Mutating a minibinder against eukaryotic translation initiation factor 5A

The target was eukaryotic translation initiation factor 5A from Bacillariophyta.

Target sequence: MSDSEDYHIESTDAGASATIPMEAGQIKKGGYMMIKGKPCKVLSISVSKTGKHGHAKCNFTAVDIFTGKKLEDMIPSSHGTTVPIVNKSDWEIIDIEGDALTLMDEGGNQKTDLNLPTVPETMAEEIREAWSGGENQITVSVQSAVGIEQIISYKKES

Starting binder: MTIEELAEEFMELLRNAEDPSDSWYSILAAIRKENDLSGDEYFELVEAIDEVFERMIEEAEEEENQ

Co-folded model of the target and the binder:
């Protein structure tokens, strides 16, 4: 029985799922969910019964994790929806060329596909100033979901 | 105020935000400016906010399991 091995071969990184299915009623306050194509963090959930059959509906208030804007959605609790796979990881800056970063994690893996952050608008210059002179180790925190990555904060290492 | 207290203030402001110009980032920027937070302290605040959300998940799970 080799069906799982076929899935591994056919399911390369290019085919990996960015979201997982979940019934709306299983989503928790503080968790993640997809709303209108955006990965969001849930702030509150209210449940109401509407309609002729008394089916419960969940009213979600959430925040888009990349833009920071509030979104709302109302989904019957028994209906399927999706939850984004969200990762947060810390990376050390090892080079800056123009806006382009070279990052390295604790395992020695390098990442070259990110630029200095544009939000908040002051962060790029702060990172450049902290990096200049070569005296500081700079760690950035990277949040990723659904094919989008964003540096959300930085710190200087002693 | 401690970083943990600022994270709770952030959550209160975000929960009550009604102005379309108020967002996660604009609220964080205001907190950072009023408290003169360094980049390192901002990093810690972002982490503390994540911890608030983790507690929300834990509380929701406890309520369901009662």
């Amino acid at each position: 029985m080799s069906d799982s091995e076929d899935y591994h071969i056919e399911s390369t990184d290019a085919g990996a799922s960015a979201t997982i299915p979940m019934e709306a009623g299983q989503i928790k306050k503080g968790g993640y969910m997809m709303i209108k194509g955006k990965p969001c963090k849930v702030l509150s959930i209210s449940v109401s019964k509407t309609g002729k059959h008394g089916h419960a509906k969940c009213n979600f208030t959430a925040v888009d994790i990349f833009t920071g804007k509030k979104l709302e959605d109302m989904i019957p609790s028994s209906h399927g929806t999706t939850v984004p796979i969200v990762n947060k990881s810390d990376w050390e800056i090892i080079d800056i060329e123009g806006d382009a970063l070279t990052l390295m994690d604790e395992g020695g893996n390098q990442k070259t596909d990110l630029n200095l952050p544009t939000v908040p608008e002051t962060m790029a210059e702060e990172i450049r100033e902290a990096w200049s002179g070569g005296e500081n180790q700079i760690t950035v925190s990277v949040q990723s979901a659904v094919g989008i990555e964003q540096i959300i904060s930085y710190k200087k290492e002693s | 105020m401690t970083i943990e207290e600022l994270a709770e203030e952030f959550m209160e402001l975000l929960r009550n935000a009604e102005d379309p110009s108020d967002s996660w980032y604009s609220i964080l920027a205001a907190i950072r400016k009023e408290n003169d937070l360094s980049g390192d302290e901002y990093f810690e605040l972002v982490e503390a906010i994540d911890e608030v959300f983790e507690r929300m998940i834990e509380e929701a799970e406890e309520e369901e399991n009662q």

Nothing here was measured: the structures were predicted, and every statement about binding was inferred from them.

1. The first mutant combined M11Q, G39P, Y42H and D50E. On the target, M11 had grazed L43, G39 had grazed E126 and Y154, Y42 had rested on M123 and S153, and D50 had formed salt bridges with K41 and K88. If adopted, these mutations were predicted to weaken the hold greatly, and no reliable complex emerged. Proline may have disturbed helix 3, but no mutation could be singled out.

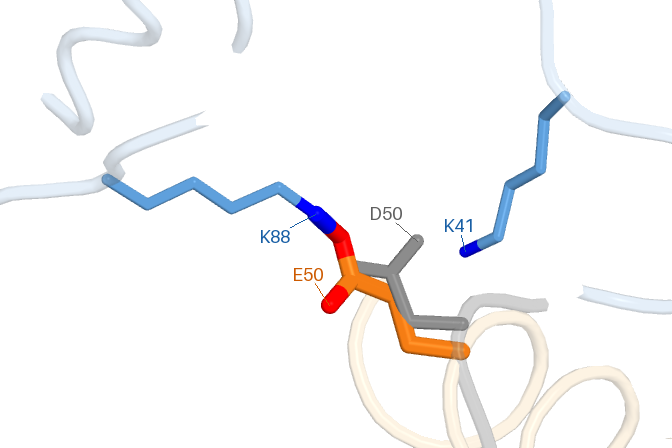
D50E near target K41 and K88, with the old side chain gray, the new one orange and target residues blue. Only one of the repeated predictions is pictured each time, with dashes for its possible hydrogen bonds; the discussion ignores those that don't recur across predictions.

2. Next came R15Y and F43L. R15 had hydrogen-bonded to target K70 through its backbone, and F43 had covered target S153, Y154 and K155. With these, the binder was expected to bind less tightly than the start. Y15 kept the backbone bond, but L43 reached only Y154, and the binder's D40 and Y25 also lost contacts. Leucine was probably too small for that stretch of strand.

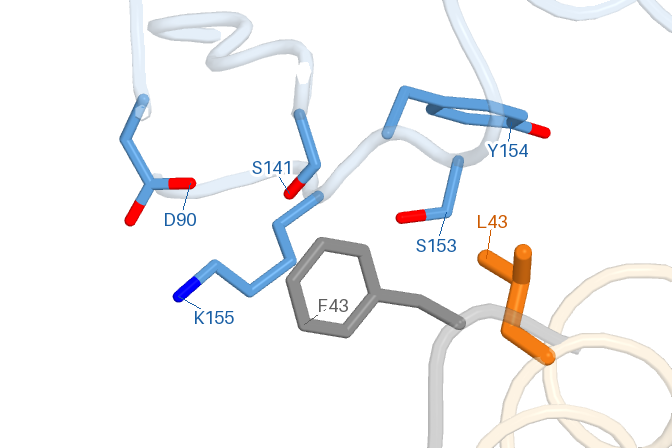
F43L with target S153, Y154 and K155.

3. R32H changed a helix 2 residue that paired with target E126, and A60I changed a helix 3 residue lying against target K28. Set against the start, this mutant was far inferior in predicted binding and found no dependable pose. Bulky, β-branched isoleucine may have fitted poorly where alanine sat, though histidine could also have been responsible.

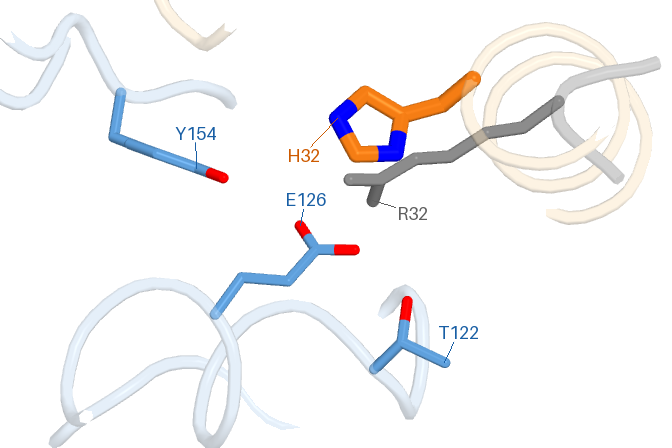
R32H beside target T122, E126 and Y154.

4. L14R came with E64Q. L14 had touched target L43 and K70, with a backbone bond to the latter, and E64 had formed a salt bridge with target K28. Predicted affinity fell sharply, and the binder could not be placed with confidence. A positive charge at 14, close to K70, was one plausible cause.

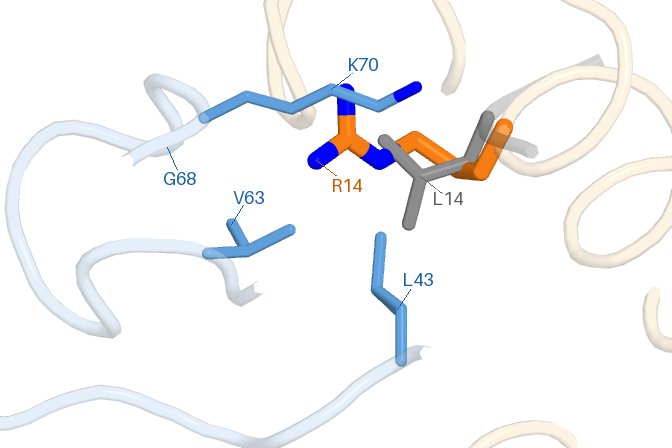
L14R laid onto the earlier design's pose, near target L43, V63 and K70.

5. D40L, F53V and E64M all lay in helix 3. D40 had touched target K155 and bonded to the K156 backbone, F53 had lain over target G30, K41 and L43, and E64 had paired with K28. Modelled binding showed a large loss relative to the start. With no trustworthy pose, contacts offered no explanation, although leucine could not have supplied a side-chain hydrogen bond at 40.

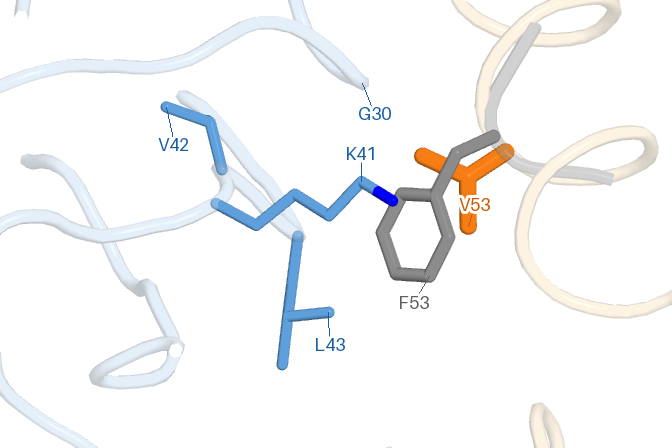
F53V laid onto the earlier design's pose, near target G30, K41 and L43.

6. Y25W and F43W enlarged two aromatics. Y25 had touched target T67, G68 and V119 and hydrogen-bonded to Q150, while F43 had covered S153 to K155. Adopting both was predicted to tighten the hold, making this the best design so far. W25 bonded to the target's F66 backbone and nestled against V119 and I152. W43 kept the old contacts and spread onto target D90, T139, V140 and S141. The broad indoles probably covered these surfaces more fully, though their shares were not separated.

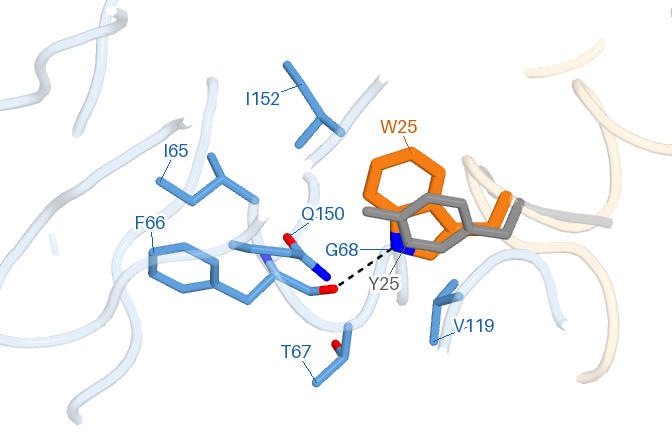
Y25W among target F66, V119, Q150 and I152.

7. W24Y and R32Y followed in helix 2. W24 had touched target V63 and G68, with a backbone-to-backbone bond to G68, and R32 had paired with target E126. The mutant was expected to bind about as tightly as the best design so far and was not kept. Y24 retained the backbone bond, while Y32 leaned on E126 and hydrogen-bonded to it, apparently an adequate substitute for the salt bridge.

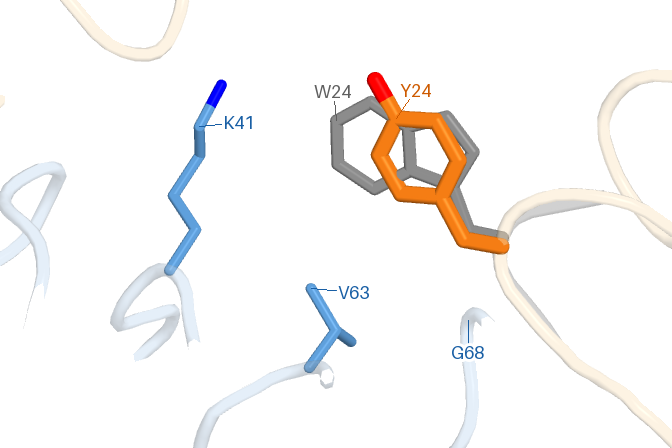
W24Y with target K41, V63 and G68.

8. N16Q and S23D were tried with W24Y. N16 had no lasting target contact, loop residue S23 had touched target G68, and W24 had sat on V63 and G68. Against the best design so far, predicted binding was superior, and all three were carried forward. Q16 just brushed target K70, Y24 held on to G68, and D23 gained packing and a salt bridge with target K69. That charge pairing may have helped, but it was not tested alone.

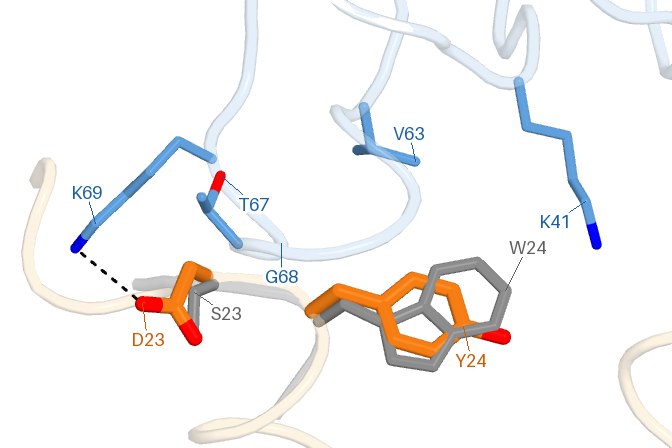
S23D and W24Y beside target V63, G68 and K69.

9. A17E, P20Y and D23L altered the loop after helix 1. The backbones of A17 and P20 had bonded to target K70 and K69 respectively, and D23 had paired with K69. Computed affinity worsened greatly, leaving no credible pose. Replacing a rigid proline and a small alanine may have reshaped the loop that presented those backbone groups.

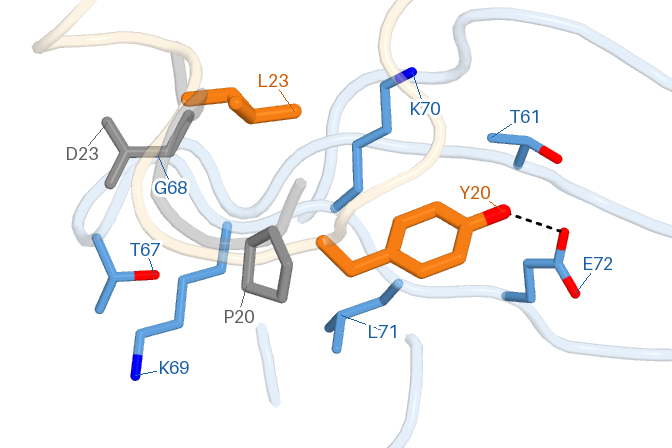
D23L and P20Y near target G68, K69 and K70.

10. D23N neutralized the partner of target K69, and F53S removed the ring lying over target G30, K41 and L43. Modelled binding was roughly at parity with the best design so far, which stayed in place. N23 touched only G68, while S53 kept G30 and K41 and added a hydrogen bond to K41. Neither the salt bridge nor the ring seemed indispensable, though the new bond may have compensated.

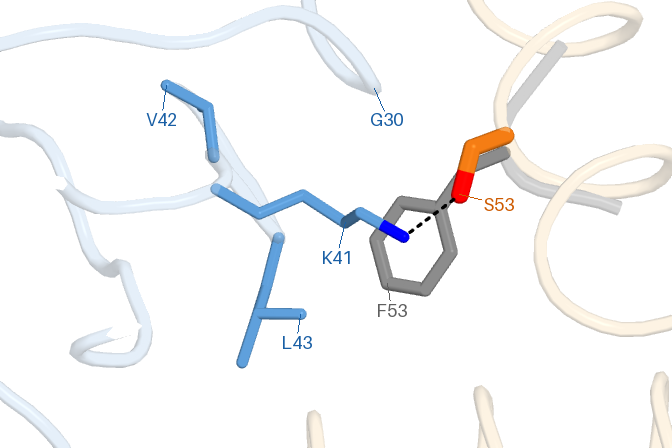
F53S with target G30, K41 and L43.

11. D23T and Y24F changed neighbors that both rested on target G68, with D23 also bridging to K69. Had they been adopted, the predicted hold would have been about equal, and they were left out. T23 still touched G68 and K69, and F24 kept its packing and backbone bond to G68. The tyrosine hydroxyl apparently contributed little.

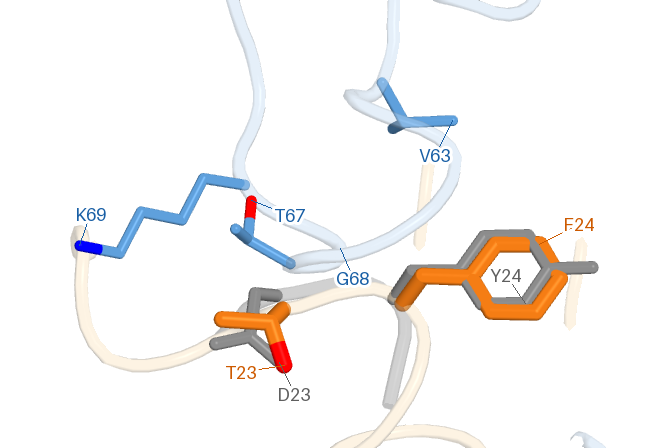
D23T and Y24F beside target G68 and K69.

12. Q16F was paired with I57F. Q16 had skimmed target K70, and I57 had lain on target G30 and G31 with a backbone bond to K29. The binder was expected to bind about as tightly, so neither was retained. F16 remained peripheral, and F57 extended to target K28. That added contact may have been offset by the lost backbone bond between binder P20 and target K69.

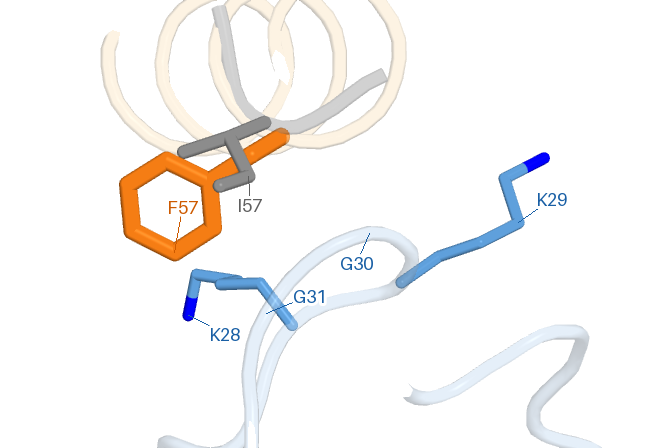
I57F against target K28, K29, G30 and G31.

13. L14E, R15Y and D40S came next. L14 had touched target L43 and V63, the backbones of L14 and R15 had bonded to K70, and D40 had engaged K155 and the K156 backbone. Predicted binding was hard to distinguish from the best design so far, which stood. E14 lost V63 but kept L43 and K70, Y15 shifted to touch and hydrogen-bond with L43, and S40 reproduced the aspartate's contacts. A small polar residue appeared sufficient at 40.

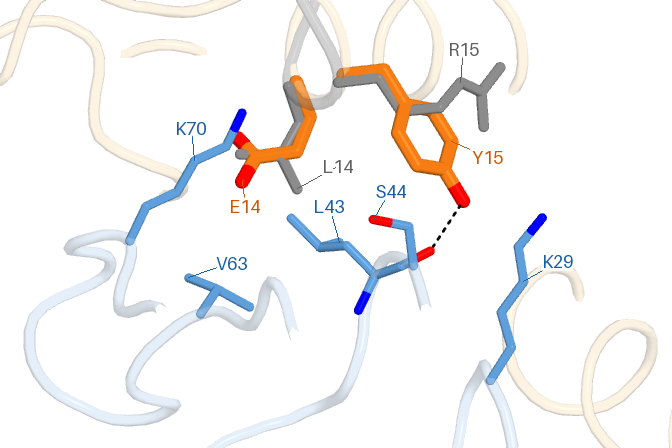
L14E and R15Y near target L43, V63 and K70.

14. R15E and R32Q replaced arginines that had bonded to target K70 and E126 respectively. Computed affinity was roughly maintained, and the mutant was not taken forward. E15 kept its bond despite the reversed charge, as suited a backbone interaction. Q32 merely grazed target T122 and E126, suggesting that the salt bridge mattered little.

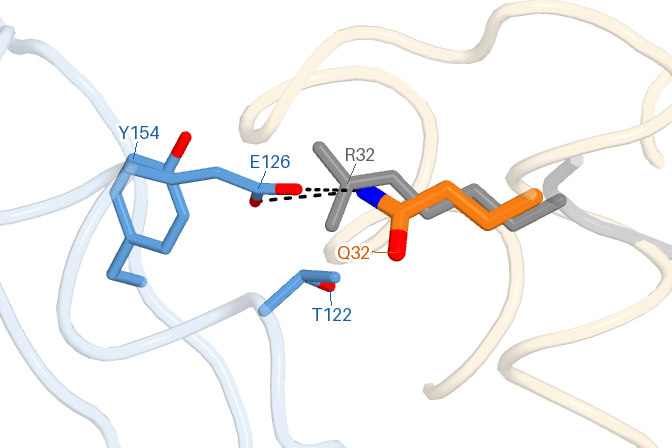
R32Q beside target T122 and E126.

15. A17Q and F53R changed a loop residue bonded to target K70 and the ring over target G30, K41 and L43. Modelled binding showed a loss relative to the best design so far. Q17 added packing on K70. R53 left L43 and hydrogen-bonded to target Y32 and the G30 backbone, while the binder's D50 lost its salt bridge to K41 and P20 its bond to K69. Arginine may have disturbed the K41 pairing, or glutamine may have shifted the loop.

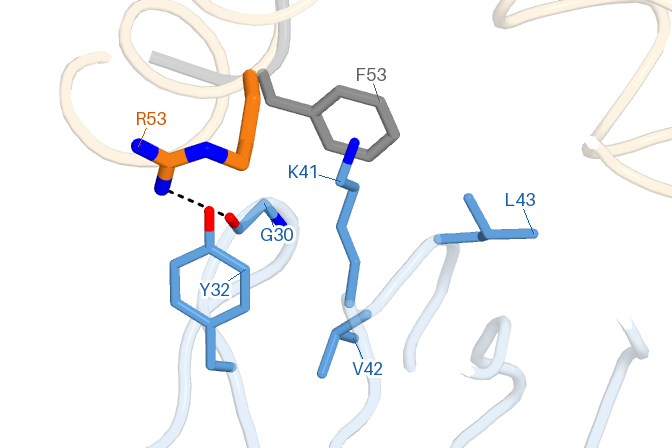
F53R with target G30, Y32 and K41.

16. G39S, D40N, I57Y and E64A spanned helix 3. On the target, G39 had skimmed Y154, D40 had engaged K155 and K156, I57 had contacted K29 to G31, and E64 had paired with K28. Adopting them was predicted to strengthen the hold, and this became the best design so far. S39 settled against Y154, N40 preserved the old contacts, and Y57 added K28, which A64 hardly reached. Serine's packing or alanine's helix preference may have helped. The ring at 57 could not simply be credited, since F57 had made the same contacts without a gain.

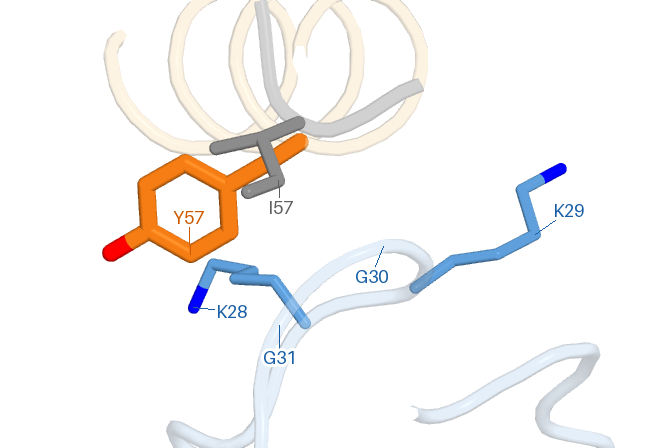
I57Y against target K28, K29, G30 and G31.

17. Y24R, R32G and F53Y were combined. Y24 had sat on target V63 and G68, R32 had paired with E126, and F53 had covered G30, K41 and L43. The binder was expected to bind far less tightly, and no convincing complex formed. Arginine at 24 may have suited the lysine-rich surroundings poorly, and glycine may have loosened helix 2.

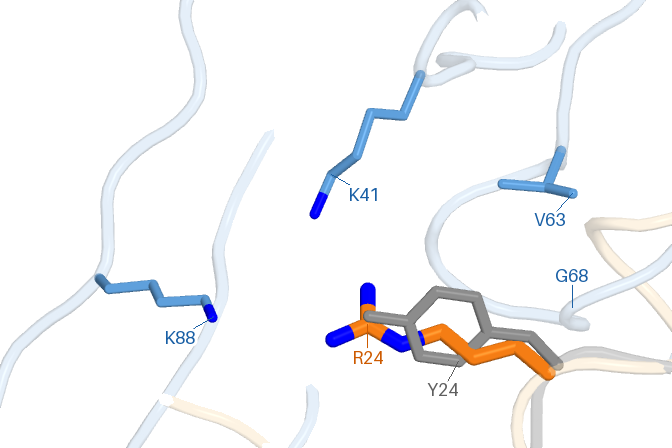
Y24R laid onto the earlier design's pose, near target K41, V63 and G68.

18. A17S, D23E and F53I changed residues contacting target K70, K69 and the G30 patch respectively. Against the best design so far, predicted binding was far inferior. S17 lost its backbone bond, E23 made no salt bridge, binder P20 let go of K69, and I53 lost G30. Since N23 and T23 had managed without the salt bridge, a wider loosening of the loop seemed a likelier cause, perhaps alongside isoleucine's fit.

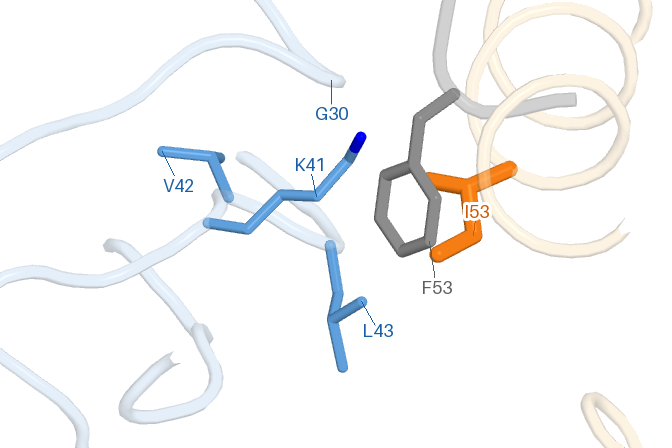
F53I with target G30, K41 and L43.

19. A17L and F53L placed leucines at the residue bonded to target K70 and the one covering target G30, K41 and L43. Computed affinity worsened. L17 kept its bond and touched K70, but L53 reached only K41. The binder's M56 also lost target G30, and Y57 its bond to K29, suggesting that this end of helix 3 sat less snugly.

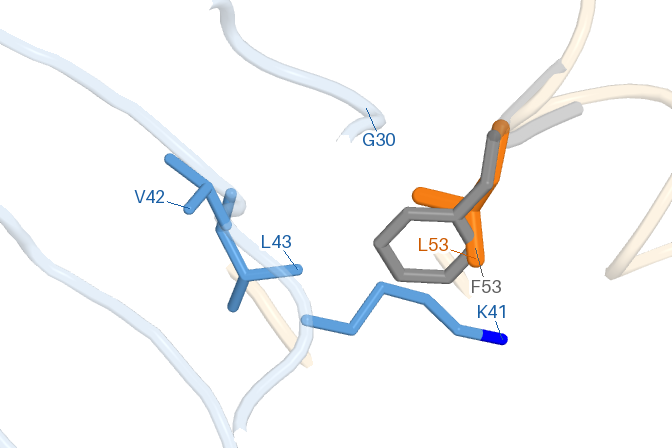
F53L with target G30, K41 and L43.

The best design overall was mutant 16, carrying N16Q, S23D, W24Y, Y25W, G39S, D40N, F43W, I57Y and E64A. It had a confidently modelled interface and was predicted to bind far better than the start.

Final binder: MTIEELAEEFMELLRQAEDPSDDYWSILAAIRKENDLSSNEYWELVEAIDEVFERMYEEAEEEANQ

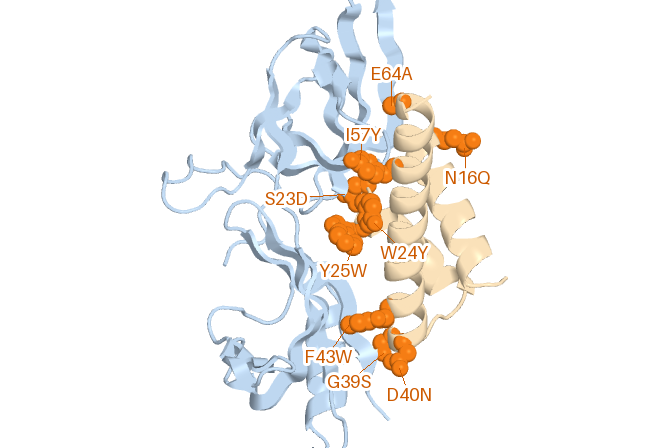
The whole final complex, with the target pale blue, the binder pale orange and side chains that differ from the start as orange spheres.

The predictions favored broad aromatics at binder positions 25 and 43, with tryptophans reaching target F66, V119 and I152 and the strands around S141 and Y154. They also favored backbone bonds from binder residues 14 to 24 to target G68, K69 and K70, with an aromatic at 24 and a short polar residue at 23. In helix 3, they favored small polar residues at 39 and 40, aspartate at 50 facing target K41 and K88, phenylalanine at 53 (serine was tolerated), and M56 and Y57 against the target's K28 to G31 stretch. The salt bridges from 23, 32 and 64 appeared replaceable.

The predictions argued against shrinking 43, placing arginine at 14, 24 or 53, using aliphatic residues at 53, and replacing A17 or P20. Each of those changes came with other mutations, however, so these were cautions drawn from combinations.